The target was cysteine dioxygenase from a Candidatus Vogelbacteria bacterium.

Target sequence: MSCKPKRKVLFKNPDIVIFTLTWQPGDRGTIHRHSGSHMSLTKVLRGQIIETHFDKATDKYVESSSQFYSAGQVVQDGGLDAHRLSNGSNDITVTLHTEMPPMNEIQIPNEKIILWHKPITQPHT

Starting antibody Fv, numbered sequentially along each chain: VH: QVQLVQSGAEVKKPGSSVKVSCKASGYLFTINQDHWVRQAPGQGLEWIGYIVTELGLEEYNQNFKDKATITADESTNTAYMELSSLRSEDTAFYFCARPDEDDWYWGQGTTVTVSS VL: DIQLTQSPSSLSASVGDRVTMSCKSSQSLYDGSDKEDYVAWYQQKPGKAPKLLIYWATYTYSGVPSRFSGSGSGTDFTLTISSLQPEDIATYYCHQDFVANTFGGGTKLEIK

The predicted pose of the binder on its target:
């Protein structure tokens, strides 16, 4: 069962949304890019986050790099390229997100993504 | 199991103040909205406000902005609600509550009685 | 502040009846970014804390009997009990958390 992190909104108005995501072991966000200009900040409150970047090459997106962020660190979300956040720990990870303004993410279809390594598959059953 | 335990019943005179506590246990993670809701005898539910102390976030029902002050101590996982300038219409059952995923956890309630 | 008006304030029906109750908001509760209406329905029995039945206007909470359903959008919302059971005696509240938080005045449901 692929699980997205659970979202909990802490504050919202037309200009800003502040929310947490709780990531169980193995949880991954979508591979996406941001539409238009906006500000997005992600602080790791507990655990570890892996940020994976994807570069566009012709009509495909190719995994290019990954970074780890531990509690207290901020994931800077400023690039135009696609990225994905995932739980980098064996335990619960919690992240705090601020978006100004609140925005829609543009998901990248799986068929347009090339990975340098196969994803670790959860045991079936 | 998550549990919210509130302090005991209070009987107060008009013009005084009262502070009700709400201790959370069973949580693995403490950052959250700490809500307070009241229910006067025979009446409906009335939301008072919430805070997220760690982030300095708060919202209050306009009717309670000059009446209620919500605080929390994250080191003890305890939220507090103080009511000032008590009047007889403040007599009610007061609940603390925390949202969690798709549900809310509620304290057992605290009766505050204001009488001369 | 957003006002929620519930009607009727009390309702009496027989076991097996289809029961509906209304919640009207003074302004839209629809969030264009989430594409959801920020409305919940709660059941409260005397001396107990409220229990969640419906969230985001139409989603039935886990473990809630299928006879409960929510409908509506924008400013007008309805809770329906398709076949009333004796254990459904309670007061029902709608709640919004789109801007701050507000409860409706409640609908008290009784069995004839």
């Amino acid at each position: 069962m692929s699980c997205k992190p659970k979202r909990k909104v802490l504050f919202k108005n037309p200009d800003i949304v502040i929310f947490t995501l709780t990531w169980q072991p193995g949880d991954r966000g979508t591979i996406h890019r941001h539409s238009g200009s906006h500000m997005s900040l992600t602080k790791v409150l507990r655990g570890q986050i892996i940020e994976t970047h994807f570069d566009k090459a012709t009509d495909k997106y190719v995994e290019s790099s990954s970074q780890f962020y531990s509690a207290g660190q901020v994931v800077q979300d400023g690039g135009l390229d696609a990225h994905r956040l995932s739980n980098g720990s064996n335990d619960i990870t919690v992240t705090l997100h601020t978006e100004m303004p609140p925005m829609n993410e543009i998901q990248i279809p799986n068929e347009k993504i090339i990975l340098w390594h196969k994803p670790i598959t959860q045991p079936h059953t | 199991q998550v549990q919210l335990v509130q302090s005991g019943a209070e009987v107060k005179k008009p013009g005084s103040s009262v502070k009700v506590s709400c201790k959370a246990s069973g949580y693995l993670f403490t950052i959250n909205q700490d809500h307070w809701v009241r229910q006067a005898p025979g009446q409906g539910l009335e939301w008072i406000g919430y805070i997220v102390t760690e982030l300095g976030l708060e919202e209050y029902n306009q009717n309670f902005k000059d009446k209620a002050t919500i605080t929390a101590d994250e080191s003890t996982n305890t939220a507090y609600m103080e009511l000032s300038s008590l009047r007889s219409e403040d007599t009610a059952f007061y609940f603390c509550a925390r949202p969690d995923e798709d549900d809310w956890y509620w304290g057992q309630g605290t009766t505050v009685t204001v009488s001369s | 502040d957003i006002q929620l008006t519930q009607s009727p304030s009390s309702l009496s029906a027989s076991v097996g009846d289809r029961v509906t109750m209304s919640c009207k908001s003074s302004q839209s509760l629809y969030d264009g970014s989430d594409k959801e209406d920020y409305v919940a329905w709660y059941q409260q029995k005397p001396g107990k804390a409220p229990k969640l039945l419906i969230y985001w206007a139409t989603y039935t909470y886990s473990g809630v009997p299928s006879r409960f359903s929510g409908s509506g959008s924008g400013t007008d919302f309805t809770l329906t009990i398709s076949s009333l059971q004796p254990e459904d005696i309670a007061t029902y509240y709608c709640h919004q958390d789109f801007v701050a938080n507000t409860f409706g005045g409640g609908t008290k449901l009784e069995i004839k």

All structures and effects on binding here are a model's predictions, presumably reasonable but never measured.

## Candidate 1

Heavy-chain valine in place of Leu28, methionine in place of Leu57 and lysine in place of Glu101 were predicted to weaken binding. The model could not place this candidate reliably. Glu101 had rested against target Lys6, so a lysine there may have been repelled. The starting design stayed the baseline.

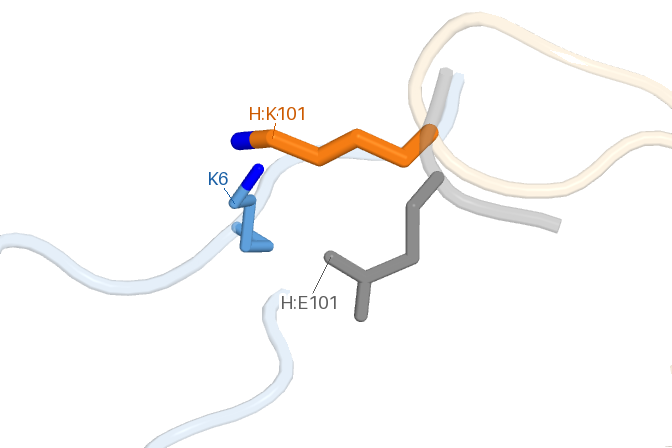
Heavy-chain lysine (orange) in place of Glu101 (gray), overlaid on the earlier pose near target Lys6 (blue). Only one of the repeated predictions is pictured each time, with dashes for its possible hydrogen bonds; the text follows the consensus of the predictions, so the two can differ.

## Candidate 2

Heavy-chain aspartate in place of Phe29, isoleucine in place of Val52 and leucine in place of Glu101, with light-chain glutamate in place of Asp31, gave a predicted gain and became the baseline. The pose shifted. Where Phe29 had only grazed the target, Asp29 formed a salt bridge with its Arg46. Leu101 left target Lys6 for Ile92, and Ile52 kept the contact with target Leu10. The longer Glu31 bridged to target Arg7 as well as Lys12. Better matching of charged and nonpolar surfaces probably helped, though no swap was isolated.

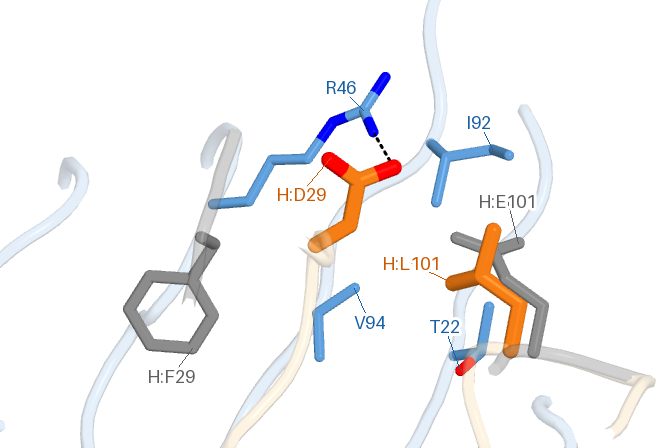
Heavy-chain leucine in place of Glu101 and aspartate in place of Phe29, near target Arg46 and Ile92.

## Candidate 3

With light-chain isoleucine in place of Ser33 and lysine in place of Phe98, computed binding went down, and the baseline stood. Position 33 traded a hydrogen bond to target Arg7 for contact with Met103. Lys98 found no steady partner, and its charge may have been unwelcome near target Lys12, which Phe98 had brushed.

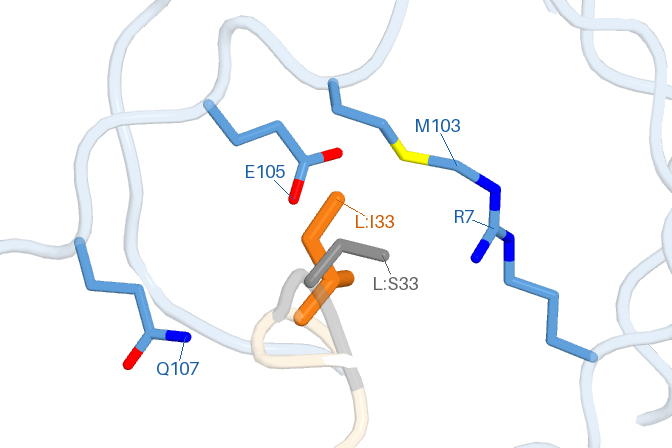
Light-chain isoleucine in place of Ser33, near target Arg7 and Met103.

## Candidate 4

Light-chain isoleucine in place of Ser33, asparagine in place of Asp37, lysine in place of Tyr38 and asparagine in place of Val99 produced a predicted loss and were dropped. Ile33 reached target Arg7, Val9 and Met103, while neither asparagine made steady contact. Tyr38 had lain against target Arg7 and Val9, whereas Lys38 only skimmed the like-charged arginine, plausibly a poor exchange.

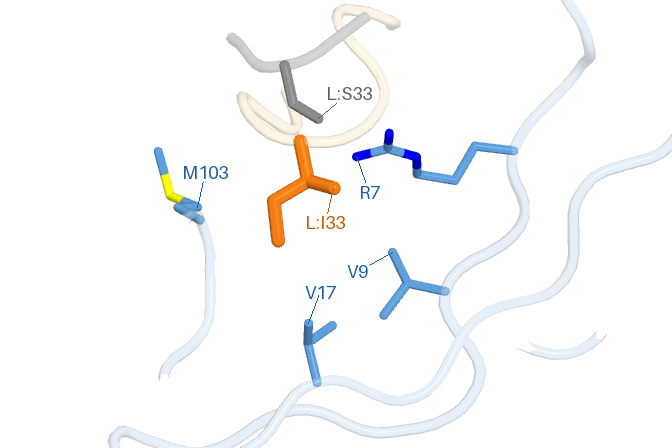
Light-chain isoleucine in place of Ser33, near target Arg7, Val9 and Met103.

## Candidate 5

Heavy-chain tyrosine in place of Asp102, with light-chain isoleucine in place of Ser33 and glutamate in place of Lys35, was predicted to strengthen binding, giving a new baseline. Asp102 had formed a salt bridge with target Lys6. The larger tyrosine lay against both Lys6 and Thr22 and hydrogen-bonded to Gln24. Ile33 again met target Met103, and Glu35 put a complementary charge just within reach of target Lys4. Since Ile33 had also appeared in losing candidates, its companions probably mattered.

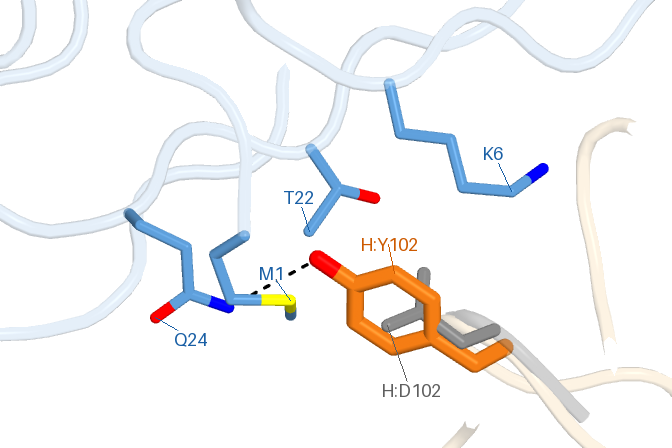
Heavy-chain tyrosine in place of Asp102, near target Lys6, Thr22 and Gln24.

## Candidate 6

The combination of heavy-chain arginine in place of Asp29 and light-chain alanine in place of Ile33 made the modelled interaction weaker and was not kept. In a shifted pose, Arg29 bridged to target Asp91 instead of Arg46, and the small alanine lost target Met103. Heavy-chain Tyr50 also lost its hydrogen bond to the target's Leu10 backbone. The new salt bridge apparently could not compensate.

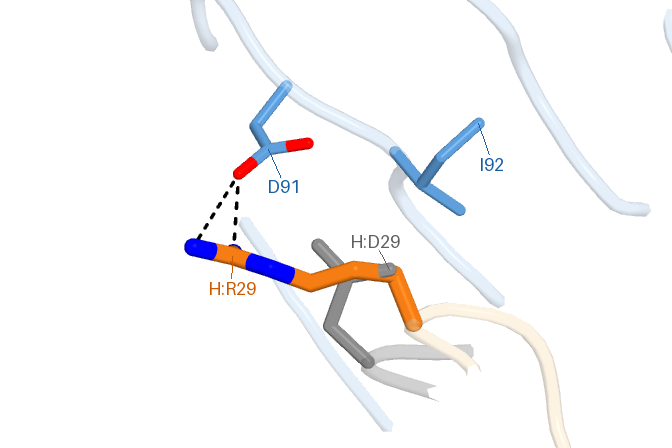
Heavy-chain arginine in place of Asp29, near target Asp91 and Ile92.

## Candidate 7

Heavy-chain leucine in place of Ile31 and light-chain glycine in place of Ile33 brought a large predicted loss, leaving the baseline unchanged. No dependable pose emerged. The heavy-chain isoleucine had touched target Leu45 and Leu96, and the light-chain one Met103. Changing the branching of one and removing the other's side chain may have loosened both nonpolar contacts.

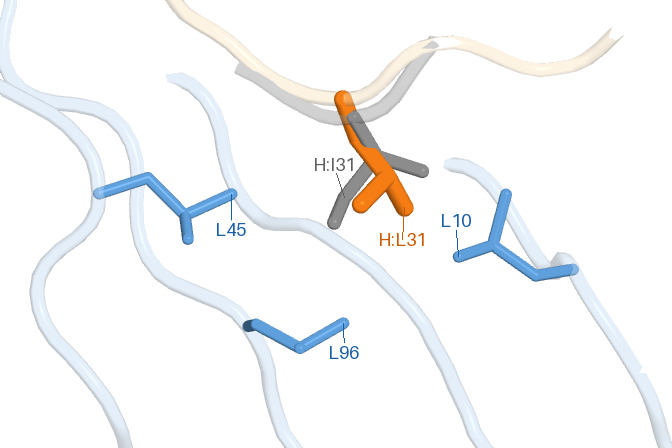
Heavy-chain leucine in place of Ile31, near target Leu10, Leu45 and Leu96.

## Candidate 8

Heavy-chain lysine in place of Leu57 came with light-chain valine in place of Tyr38, phenylalanine in place of Tyr55 and leucine in place of Asp97. Computed binding fell sharply, and all were discarded. The placement became uncertain. Leu57 had rested on target Phe11, a surface likely ill-suited to a charge, but Tyr55's contact with target Lys6 may also have suffered.

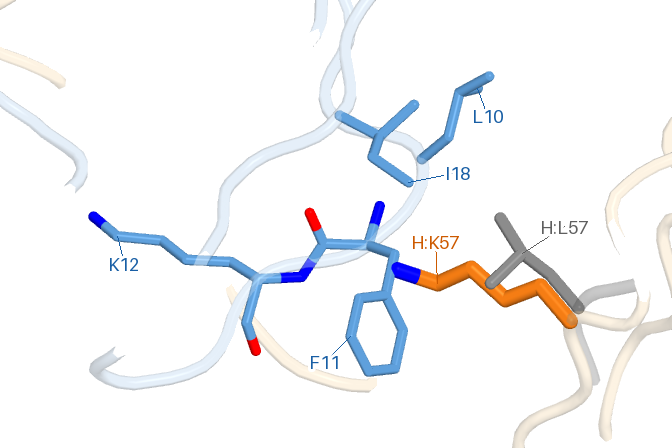
Heavy-chain lysine in place of Leu57, overlaid near target Leu10, Phe11 and Ile18.

## Candidate 9

With heavy-chain leucine in place of Tyr50 and light-chain isoleucine in place of Asp34, the modelled interaction got much weaker, so the baseline held. The model settled on no clear arrangement. Leucine cannot reproduce Tyr50's hydrogen bond to the target's Leu10 backbone. Asp34 had bonded to target Lys4 through its backbone, though its charge probably suited that basic stretch too.

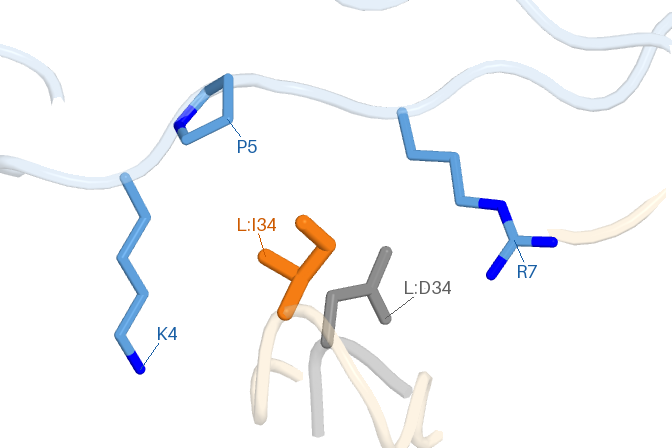
Light-chain isoleucine in place of Asp34, near target Lys4, Pro5 and Arg7.

## Candidate 10

Heavy-chain phenylalanine in place of Asp29, valine in place of Ile52 and threonine in place of Glu58 were predicted to weaken binding greatly and were set aside. The pose was unreliable. The two reversions removed the acid that paired with target Arg46 and shortened the side chain against target Leu10, either a plausible cause. Glu58 had made no steady contact.

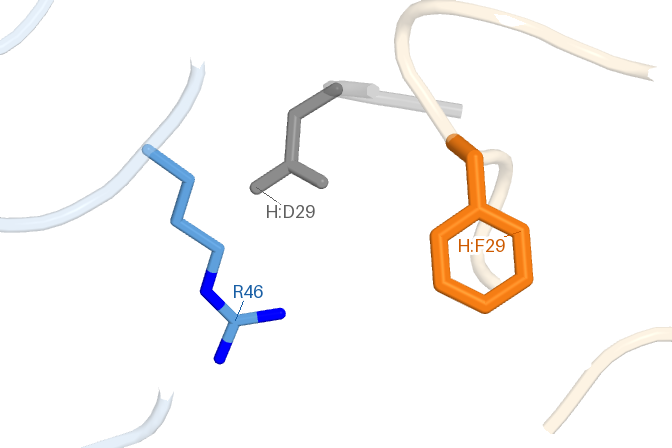
Heavy-chain phenylalanine in place of Asp29, near target Arg46.

## Candidate 11

Heavy-chain valine in place of Ile31 and light-chain lysine in place of Gly32 raised computed binding and joined the baseline. The smaller valine sat against target Leu10 instead of Leu45 and Leu96, and light-chain Asp34 gained contact with target Arg7. Position 32 had no steady partner before or after. Valine may simply have fitted better, but the contacts did not settle this.

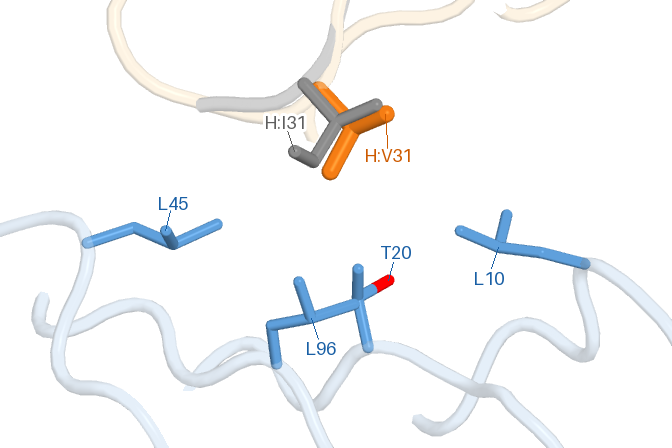
Heavy-chain valine in place of Ile31, near target Leu10, Leu45 and Leu96.

## Candidate 12

Heavy-chain glutamate in place of Leu57, with light-chain glycine in place of Glu36 and serine in place of Asp97, caused a steep predicted loss, and none was retained. No trustworthy complex resulted. The swaps put a charge where leucine had covered target Phe11 and Ile18, and removed Glu36's salt bridge to target Lys4. Both probably hurt.

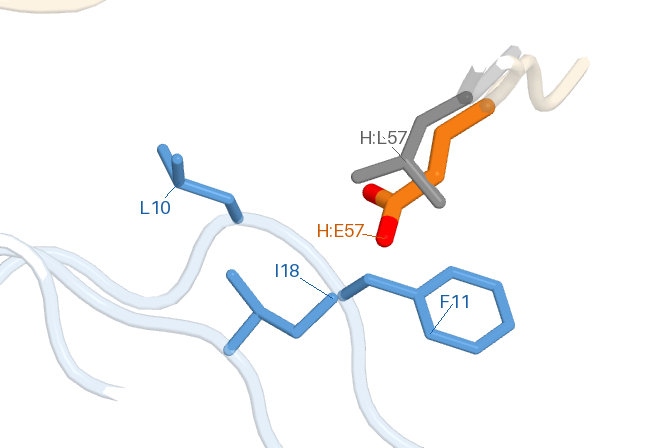
Heavy-chain glutamate in place of Leu57, overlaid near target Phe11 and Ile18.

## Candidate 13

For heavy-chain valine in place of Leu101, with light-chain serine in place of Asp34 and phenylalanine in place of Tyr38, computed binding dropped, and the baseline remained. Ser34 and Phe38 both engaged target Arg7. However, the shorter Val101 touched target Thr22, giving up Ile92 and a backbone hydrogen bond to Lys8. Neighbouring heavy-chain Tyr102 lost target Lys6 and Thr22, suggesting that this loop had become less well seated.

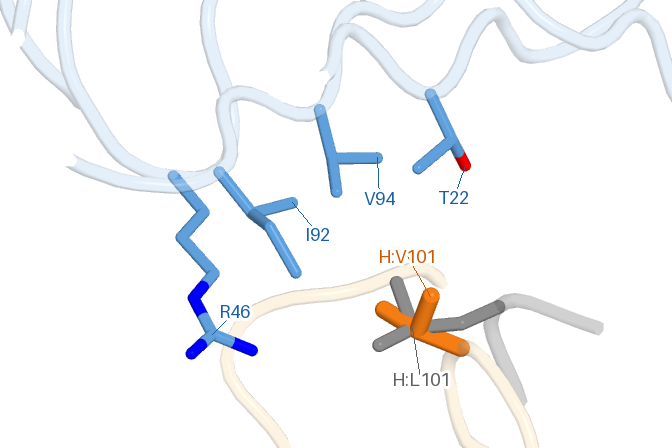
Heavy-chain valine in place of Leu101, near target Thr22 and Ile92.

## Candidate 14

Heavy-chain isoleucine in place of Glu59, with light-chain tyrosine in place of Ile33 and tyrosine in place of Trp56, weakened the modelled interaction greatly and was not adopted. Tyr33 added a hydrogen bond to the target's Met103 backbone, but the pose shifted. Ile59 lost target Phe11, and Tyr56 kept only Lys6 where the broader tryptophan had also spanned Lys4 and Arg7. The salt bridge from heavy-chain Asp29 to target Arg46 also broke. These losses presumably dominated.

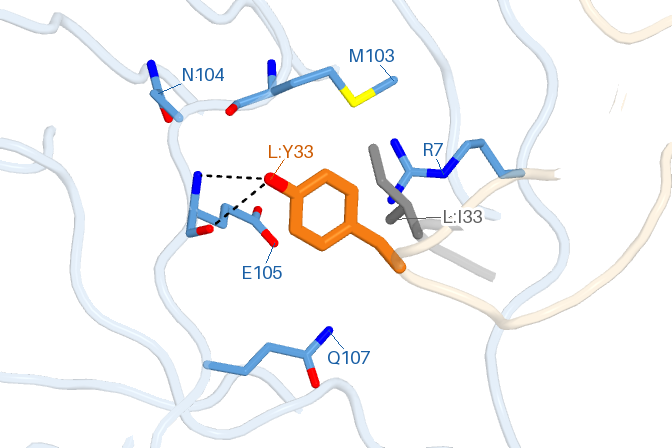
Light-chain tyrosine in place of Ile33, near target Met103 and Glu105.

## Candidate 15

Heavy-chain valine in place of Thr30 and glutamine in place of Leu57 led to a large predicted loss, so the baseline stayed. Position 30 moved from target Val94 to Thr22, and adjacent Asp29 lost target Arg46. Gln57 hydrogen-bonded to the target's Leu10 backbone but left Phe11 and Ile18, apparently a poor trade for nonpolar contact.

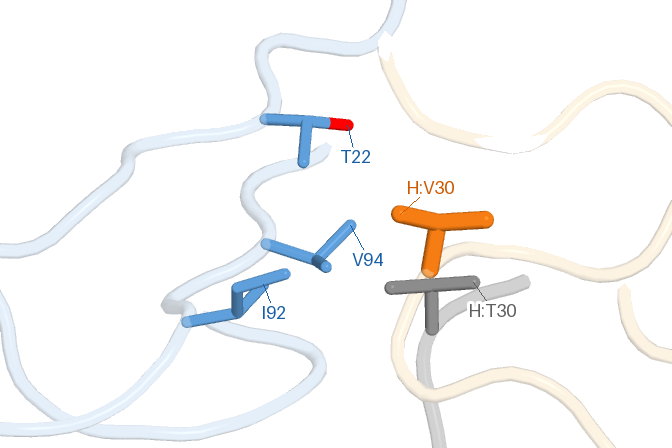
Heavy-chain valine in place of Thr30, near target Thr22 and Val94.

## Candidate 16

Heavy-chain methionine in place of Leu57, with light-chain aspartate in place of Tyr55 and histidine in place of Tyr59, sent computed binding far down and was rejected. Methionine preserved the contacts with target Phe11 and Ile18. The tyrosines had touched target Lys6 and Ser2, respectively, and neither replacement held a contact, making them the likelier cause. Heavy-chain Ile52, Leu101 and Tyr102 lost contacts too.

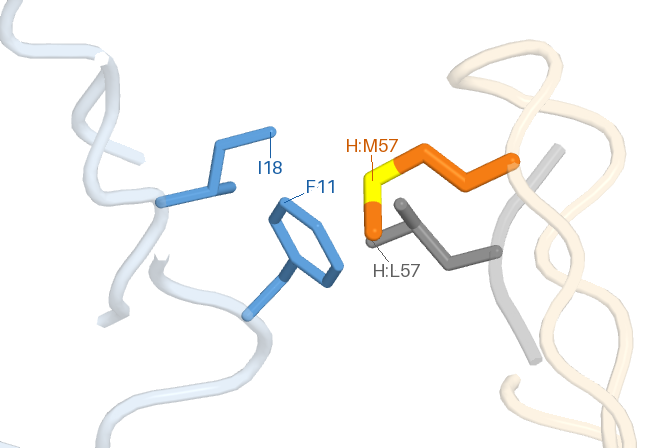
Heavy-chain methionine in place of Leu57, near target Phe11 and Ile18.

## What the target wants

Candidate 11 was the best overall, carrying the swaps from candidates 2 and 5 along with its own. Its predicted binding was far stronger than the start's, with moderate confidence in the interface.

Final sequence: VH: QVQLVQSGAEVKKPGSSVKVSCKASGYLDTVNQDHWVRQAPGQGLEWIGYIITELGLEEYNQNFKDKATITADESTNTAYMELSSLRSEDTAFYFCARPDLYDWYWGQGTTVTVSS VL: DIQLTQSPSSLSASVGDRVTMSCKSSQSLYEKIDEEDYVAWYQQKPGKAPKLLIYWATYTYSGVPSRFSGSGSGTDFTLTISSLQPEDIATYYCHQDFVANTFGGGTKLEIK

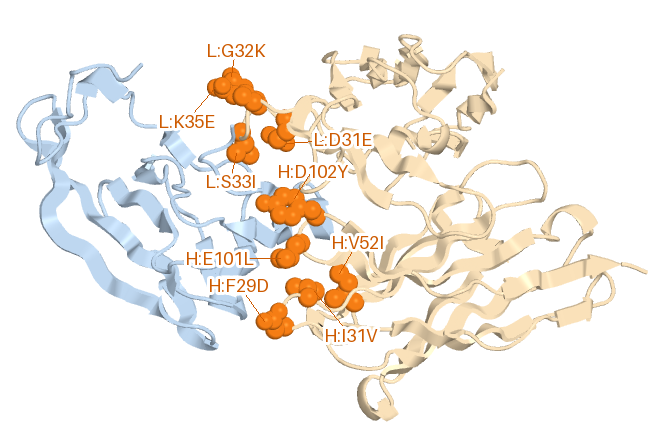
The final complex, with the target pale blue, the binder pale orange and side chains changed from the start as orange spheres.

Because swaps always came in groups, individual preferences are inferences. On the heavy chain, the predictions favored aliphatic side chains against the target's nonpolar residues: Val31 and Ile52 on Leu10, Leu55 on Leu96, Leu57 on Phe11 and Ile18, and Leu101 on Ile92. They also favored an acid at heavy-chain 29 for target Arg46, and heavy-chain Tyr50 bonding to the target's Leu10 backbone.

The target's basic stretch of Lys4, Lys6 and Arg7 was best met by aromatics, namely heavy-chain Tyr102 and light-chain Tyr55 and Trp56, supported by acids at light-chain 34 and 36. The predictions argued against shrinking those aromatics, removing those acids, or putting polar or charged residues at heavy-chain 57. New hydrogen bonds and salt bridges were no guarantee of a predicted gain when established contacts were lost.